Side-chain replacements in a minibinder for a granule-associated protein

The target is the poly(hydroxyalkanoate) granule-associated protein from Hyphomicrobiales.

Target sequence: MAARFTKLQNAIGKGLKDMAVKAAIEQIDYWDEQLKGVEVSGTKGIVTDLHSLKAKLQASEPDGEAVKKLLDDLGAKTARLAGRVDDEKLGATLKDVGEGLEKSA

Starting binder sequence: SEEEKEERKKRLRENMLRNIKKLKENMKESAKAVKKAEEEVEEAEEEAEEDEEELEEARERLESVKLLSLIKAVIYVVPIIANLLLYLHVDNN

Predicted complex (target, then binder):
């Protein structure tokens, strides 16, 4: 009985993970394209992080520590860019989001 | 034109705020799921004297929940930072 429910739980978990990976890669591909031609300092480094993130997510068993590290890096870059936002409230919100990602190790 | 520039910035701001809201909701749901999985590991550890396989399965579920949480966060972080870059680009041009 317990082993039967564990197999079902594992199958459901794998399906959710595969769907989430597919959705994440779709976001990366879409925004990588939209970022072509953007001339903001730091864009190249962010695009490199997105490419690395896609590569990690495409592994048969994605490395959670590697994904977390890339999210931390993107969080730090978000927080740095937030200081350049003309809307003070939006900038503070983005800084909080970026720092929250970096710290949620 | 200046009007087109401000309209693009407004849409990018709205997109960022929408994805930030979704990210925050995801972080709350992920924290609940991780806490539940941690409790399952604790329960399995207390029972492990008799069933080491149950303990291993609980630990695997915890790691799976953690990984899923990270992958789902990517879904919302990517548009946030992309829209931020576009926002700054439009503002400067």
């Amino acid at each position: 009985m317990a082993a039967r429910f564990t197999k079902l739980q594992n199958a459901i978990g794998k399906g959710l993970k595969d769907m989430a990976v597919k959705a994440a890669i779709e976001q990366i591909d879409y925004w990588d394209e939209q970022l072509k031609g953007v001339e903001v300092s730091g864009t190249k480094g962010i695009v490199t992080d997105l490419h690395s993130l896609k590569a990690k997510l495409q592994a048969s068993e994605p490395d959670g520590e590697a994904v977390k590290k890339l999210l931390d890096d993107l969080g730090a870059k978000t927080a740095r860019l937030a200081g350049r936002v003309d809307d003070e409230k939006l900038g503070a919100t983005l800084k909080d989001v970026g720092e929250g990602l970096e710290k949620s190790a | 034109s200046e009007e087109e520039k401000e309209e693009r910035k407004k849409r990018l701001r709205e997109n960022m705020l929408r994805n930030i809201k979704k990210l925050k909701e995801n972080m709350k749901e992920s924290a609940k799921a991780v806490k539940k999985a941690e409790e399952e590991v604790e329960e399995a550890e207390e029972e492990a004297e008799e069933d080491e396989e149950e303990l291993e399965e609980a630990r695997e579920r915890l790691e799976s929940v953690k990984l899923l949480s990270l992958i789902k966060a990517v879904i919302y972080v990517v548009p946030i930072i992309a829209n931020l870059l576009l926002y700054l680009h439009v503002d400067n041009n």

All structures and binding changes described here are computed predictions, not experimental observations.

Do p.Arg61Glu, p.Leu68His, p.Leu70Lys and p.Leu88Lys together give the target a stronger partner than the starting binder?

Prediction: No, an equivalent one. Binder Glu61 makes no lasting contact, and His68 adds target Lys17. Binder Lys70 trades packing against target Gly64 and Leu71 for a hydrogen bond to the Ala105 backbone, while Lys88 loses target Val85 and sits near the similarly charged Arg84. Gains and losses may cancel. The starting binder remains the current lead.

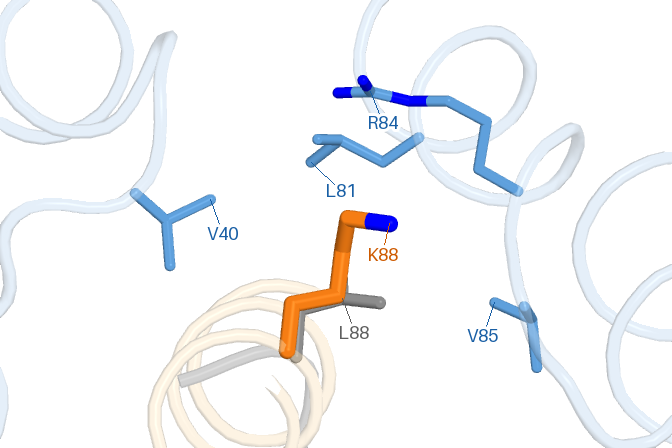
The p.Leu88Lys replacement, old side chain gray and new orange, with target Val40, Leu81, Arg84 and Val85 in blue. Only one of the repeated predictions is pictured each time, with dashes for its possible hydrogen bonds; the text follows the consensus of the predictions, so the two can differ.

Imagine a variant differing from the current lead only by p.Val74Ile. How does its affinity compare?

Prediction: Comparable affinity. The extra carbon adds target Leu57 to the hydrophobic contacts with Ala24, Leu53 and Leu71, but binder Ile81 loses target Leu74. Valine stays.

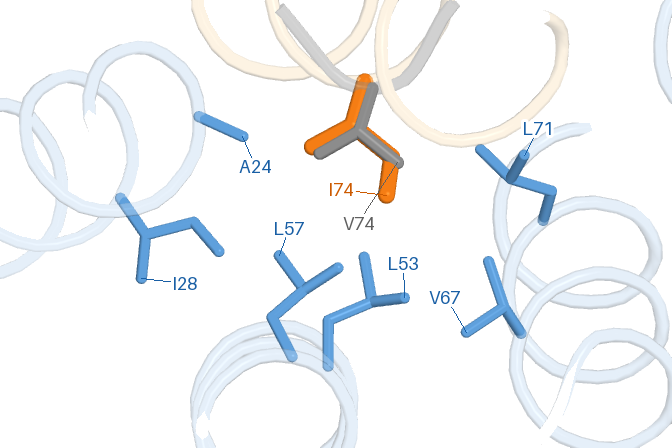
The p.Val74Ile replacement with target Ala24, Leu53, Leu57 and Leu71.

Rate p.Val74Tyr with p.Pro79Trp: helps, hurts or neutral?

Prediction: Hurts. Binder Tyr74 leaves target Ala24 and hydrogen-bonds to the target backbone at Val67, Leu70 and Leu71, while Trp79 adds a hydrogen bond to target Gln27. However, binder Leu70, Ala82 and Asn83 each lose packing, suggesting that one or both rings unsettle the helix's fit. Neither is kept.

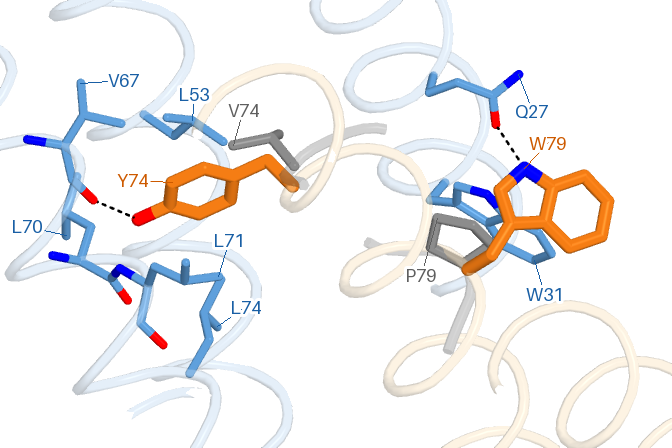
The p.Val74Tyr and p.Pro79Trp replacements with target Gln27, Trp31, Val67 and Leu71.

Suppose p.Lys72Phe is introduced. What happens to binding?

Prediction: Binding stays put. The ring rests against target Ala20, which lysine only grazes, but so small a partner probably offers little surface to bury. The lead is unchanged.

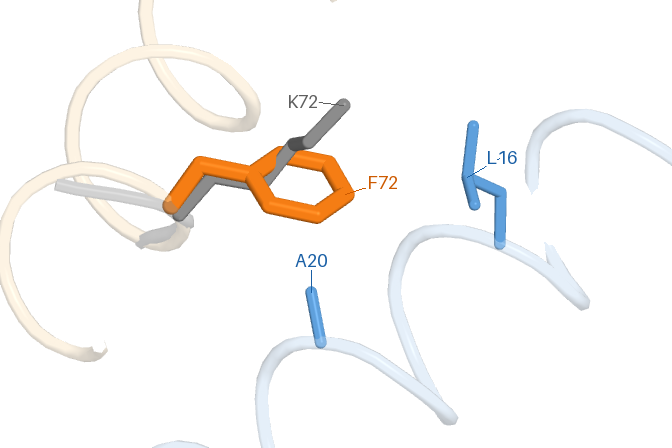
The p.Lys72Phe replacement with target Leu16 and Ala20.

Is binding to the target worse or better with p.Arg8Ile?

Prediction: Better. Neither side chain at this position in the binder's first helix makes a lasting target contact, so the contacts do not explain the gain. This variant becomes the current lead.

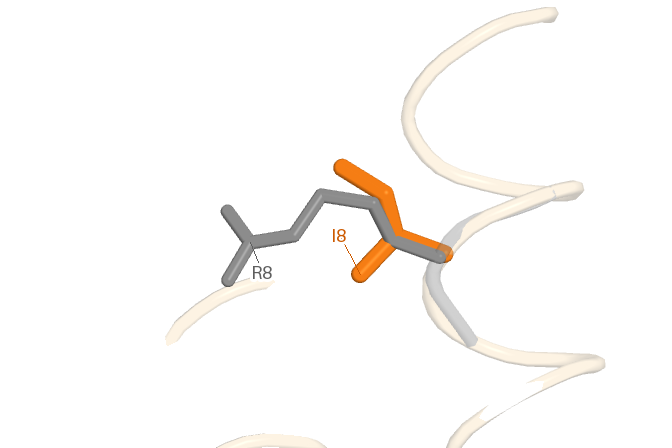
The p.Arg8Ile replacement, with no target residue near enough to draw.

Could you check whether p.Glu40Leu, p.Arg61Lys, p.Ile75Thr and p.Val78Arg give the target a stronger partner?

Prediction: No, an equivalent one. Binder Arg78 preserves valine's packing and adds a salt bridge to target Asp32. The smaller, polar Thr75 loosens the binder's hold on target Ala20, Ala23 and Ala24, possibly offsetting that bridge. Binder Leu40 and Lys61 make no lasting contact. The variant is set aside.

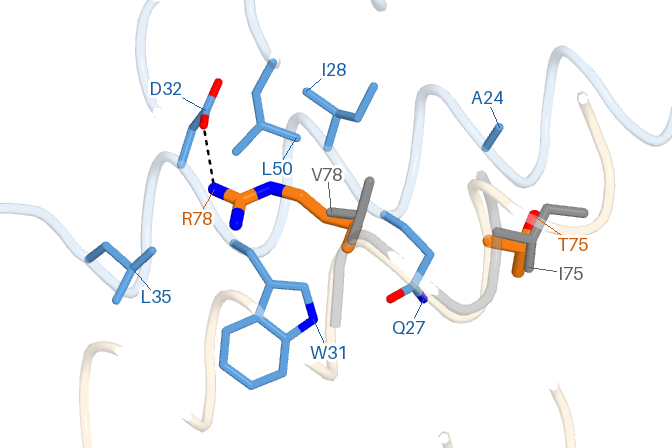
The p.Val78Arg and p.Ile75Thr replacements with target Ala24, Gln27, Trp31 and Asp32.

Picture the current lead with p.Leu23Phe, p.Glu40Tyr, p.Lys72Thr and p.His89Asp. How does its affinity compare?

Prediction: Higher affinity. In the binder's first helix, Phe23 settles against target Val97 and Leu101, which leucine only brushes, and nearby Met27 gains target Ser104. Binder Asp89 exchanges a hydrogen bond to the target's Glu39 backbone for contact with Val40. Binder Tyr40 stays off the interface, and Thr72 merely skims target Ala20. Fuller hydrophobic packing is a plausible contributor, but no replacement is tested alone. All four carry forward.

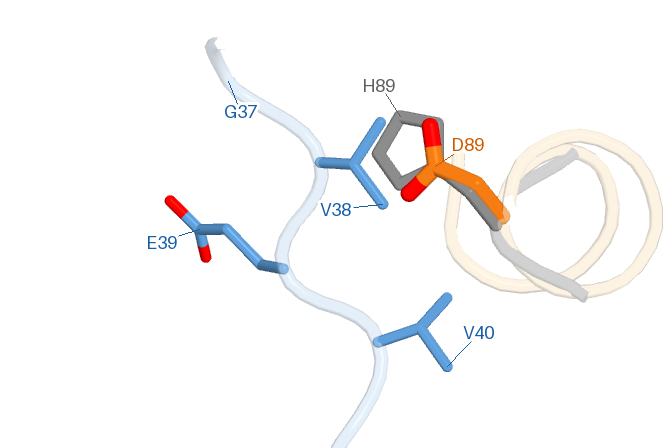
The p.His89Asp replacement with target Gly37, Val38, Glu39 and Val40.

How would you rate p.Leu86Ile: helps, hurts or neutral?

Prediction: Neutral. Both isomers lie against target Trp31 and Leu35, so this hydrophobic patch seems indifferent to where the side chain branches. Leucine stays.

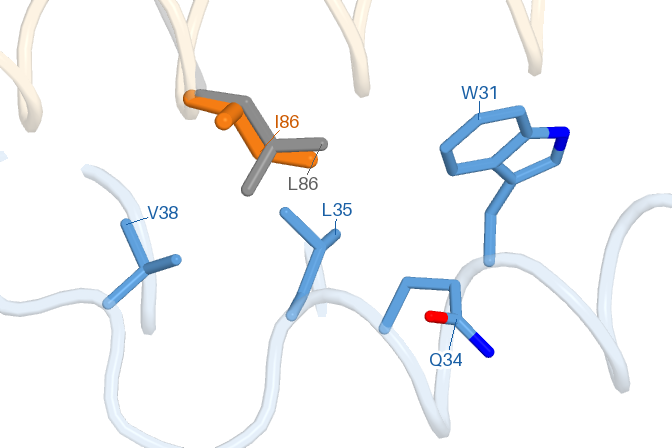
The p.Leu86Ile replacement with target Trp31, Gln34, Leu35 and Val38.

What happens to binding when p.Leu85Met is introduced?

Prediction: Binding holds steady. Methionine keeps target Leu35, Thr43 and Ile46 but loses Val40 and Leu81. A flexible hydrophobic chain apparently fills enough of this pocket. The lead is unchanged.

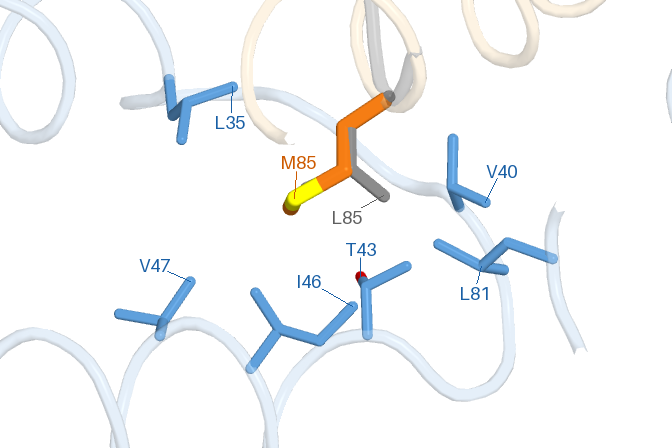
The p.Leu85Met replacement with target Leu35, Val40, Thr43, Ile46 and Leu81.

Is binding worse or better with p.Tyr40Glu and p.Asp89His?

Prediction: Worse. Both restore starting residues. Binder His89 regains its hydrogen bond to the target's Glu39 backbone but loses Val40, and binder Leu86 loses target Leu35. Position 40 has no lasting contact either way. The lost packing may outweigh the hydrogen bond, though the two effects cannot be separated. The lead keeps Tyr40 and Asp89.

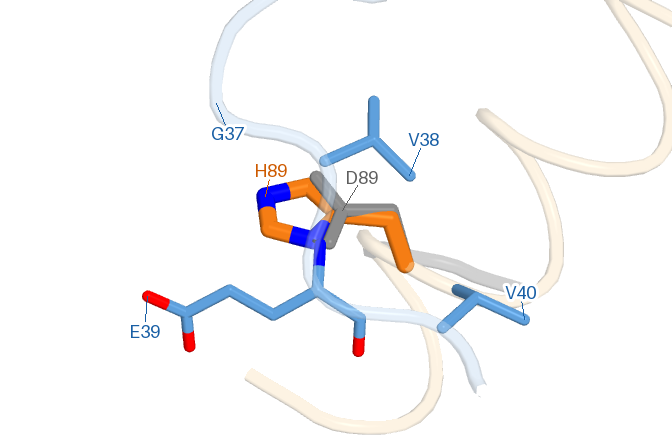
The p.Asp89His replacement with target Val38, Glu39 and Val40.

Does p.Val78Phe give the target a stronger partner than the current lead?

Prediction: No, a weaker one. Valine sits against target Gln27, Ile28 and Trp31, whereas the ring meets Leu50, Leu53 and Leu74 instead. Binder Val74, Ala82 and Leu86 each lose a contact, suggesting that the rigid ring disturbs its neighbours' fit. It is not kept.

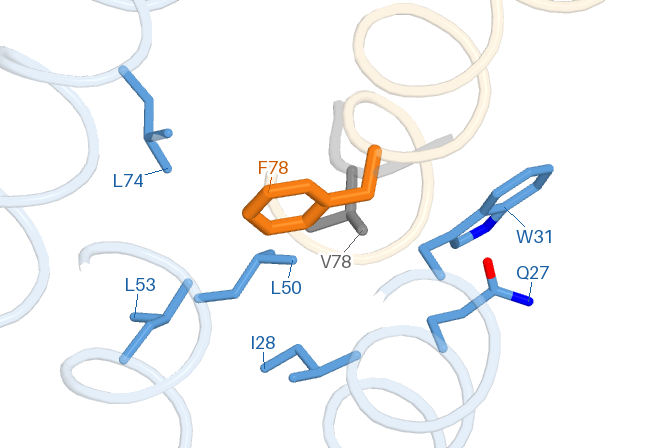
The p.Val78Phe replacement with target Gln27, Ile28, Trp31, Leu50, Leu53 and Leu74.

Imagine a variant carrying p.Glu14Lys, p.Tyr40Glu, p.Thr72Lys and p.Asp89His. How does its affinity compare with the current lead's?

Prediction: Lower affinity. Binder positions 14 and 40 remain off the interface, and position 72 still only grazes target Ala20. Binder His89 again swaps target Val40 for Glu39. The result agrees with the earlier paired reversal at 40 and 89 without telling them apart. The lead stands.

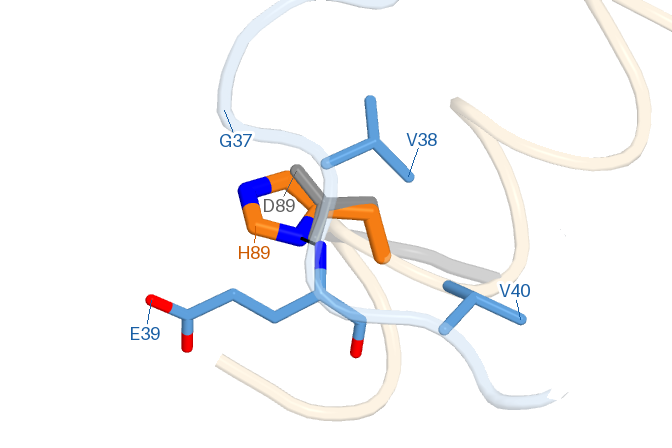
The p.Asp89His replacement with target Gly37 through Val40.

Rate p.Glu52Ser with p.Ala82Gly: helps, hurts or neutral?

Prediction: Helps. Position 52 lies in a binder loop with no lasting target contact. Binder Gly82 largely gives up alanine's packing against target Trp31 and Leu35, while binder Asn83 gains Trp31 and Pro79 loses it. Removing a methyl group may let the helix settle differently, but the contacts offer no clear explanation. Both replacements join the current lead.

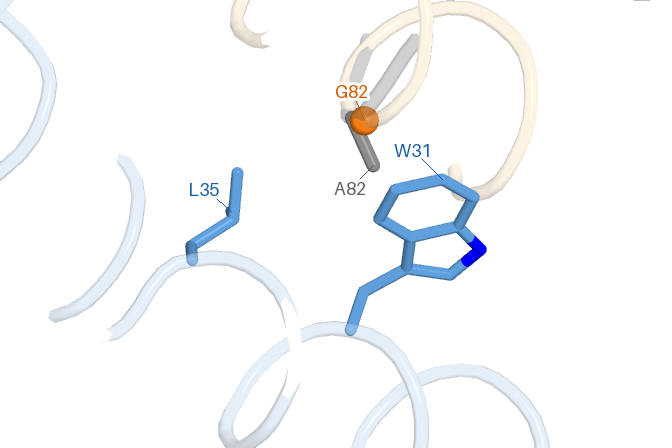
The p.Ala82Gly replacement with target Trp31 and Leu35.

Suppose p.Ala73Ser, p.Ile81Lys, p.Gly82Ser and p.Leu85Phe are introduced together. What happens to binding?

Prediction: Binding decreases sharply. Binder Lys81 places a charge against hydrophobic target Ile46 and Leu74, beside positive Lys77. The bulkier Phe85 loses target Leu35 and gains Gly42, and binder Leu88 loses target Val40 and Val85. Binder Ser73 remains peripheral, and Ser82 touches target Trp31. A buried charge and crowding are plausible causes, though neither is isolated. The variant is dropped.

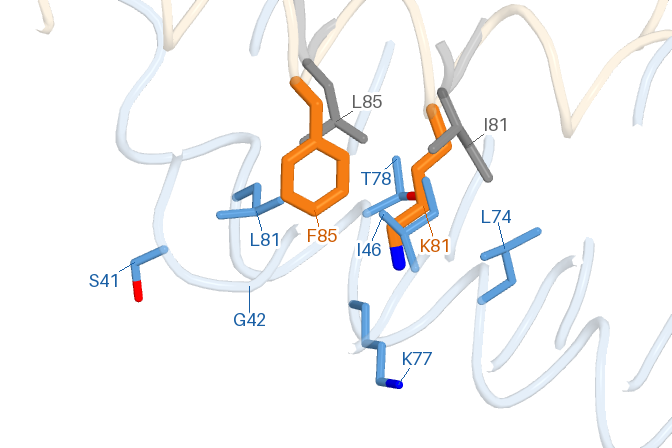
The p.Leu85Phe and p.Ile81Lys replacements with target Gly42, Ile46, Leu74, Lys77 and Leu81.

Is binding worse or better with p.Leu70Asn and p.Leu88Asp?

Prediction: Neither; it is about unchanged. Binder Asn70 retains only target Leu71. Binder Asp88 loses target Leu81 and Val85 but forms a salt bridge with Arg84, which may repay the lost packing. Both leucines stay.

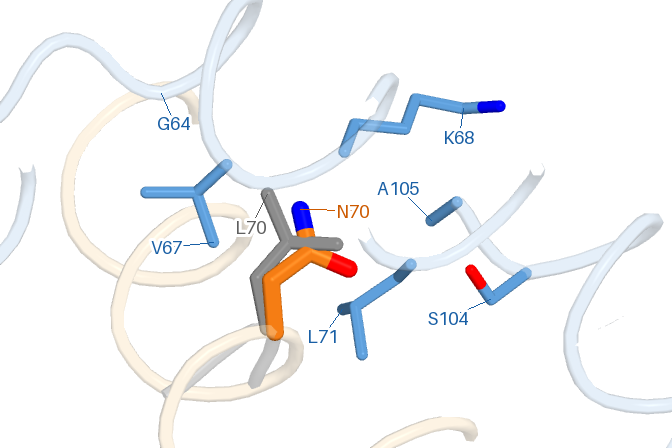
The p.Leu70Asn replacement with target Gly64, Lys68, Leu71 and Ala105.

Do p.Leu67Trp, p.Val74Ile, p.Asn83Val and p.Leu88Trp give the target a stronger partner?

Prediction: No, a weaker one. Binder Trp67 spreads from target Pro62 onto Leu57, Gly64 and Val67. Binder Ile74 adds target Ile28 and Leu57, and Val83 keeps target Trp31. Yet Trp88 loses target Val85, and binder Leu85 and Tyr87 lose packing against target Val40 and Asp86, respectively. Since p.Val74Ile alone is neutral in an earlier lead, the other replacements or the combined bulk seem likelier causes. None is kept.

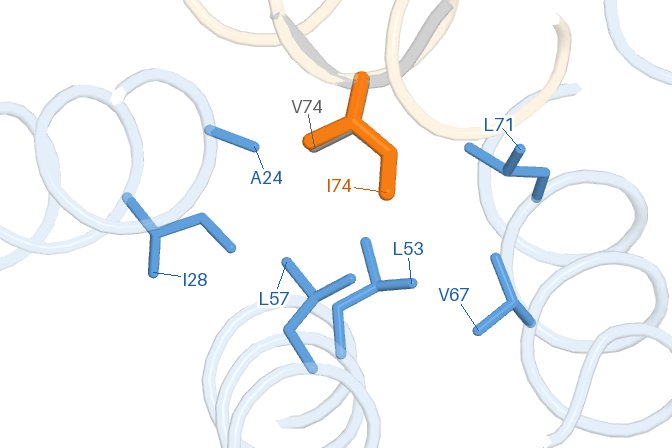
The p.Val74Ile replacement with target Ala24, Ile28, Leu53, Leu57 and Leu71.

The best design overall carries p.Arg8Ile, p.Leu23Phe, p.Glu40Tyr, p.Glu52Ser, p.Lys72Thr, p.Ala82Gly and p.His89Asp. It is predicted to bind far better than the starting binder, with a confidently modelled interface.

Final sequence: SEEEKEEIKKRLRENMLRNIKKFKENMKESAKAVKKAEEYVEEAEEEAEEDSEELEEARERLESVKLLSLITAVIYVVPIIGNLLLYLDVDNN

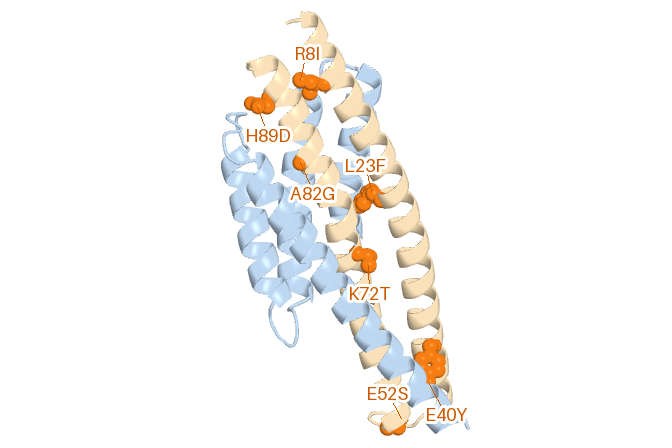
The whole final complex, target pale blue and binder pale orange, with side chains that differ from the start as orange spheres.

The predictions favor a face of medium-sized aliphatic side chains on the binder's second helix. Binder Ile71, Val74, Ile75 and Val78 follow the target helix from Ala20 to Trp31, while Ile81, Leu84, Leu85 and Leu88 cover the patch around target Val40, Ile46 and Leu81. The first helix adds Met16, Ile20 and Phe23 along the target from Leu94 to Leu101, plus salt bridges from Lys9 and Arg13 to target Asp86 and Asp87. Binder Phe23, Tyr40, Ser52, Thr72, Gly82 and Asp89 are favored only as members of groups, whereas Ile8 helps alone without an evident contact.

Modest hydrophobic swaps at binder positions 74, 85 and 86 are tolerated, as are variants that pair a new charge with target Asp32 or Arg84. The predictions argue against phenylalanine at 78 and against restoring Glu40 and His89 together. From combined replacements only, they also discourage lysine at 81 and large rings at 67, 74, 79, 85 and 88. This target appears to prefer side chains that preserve their neighbours' fit over larger ones that simply touch more residues.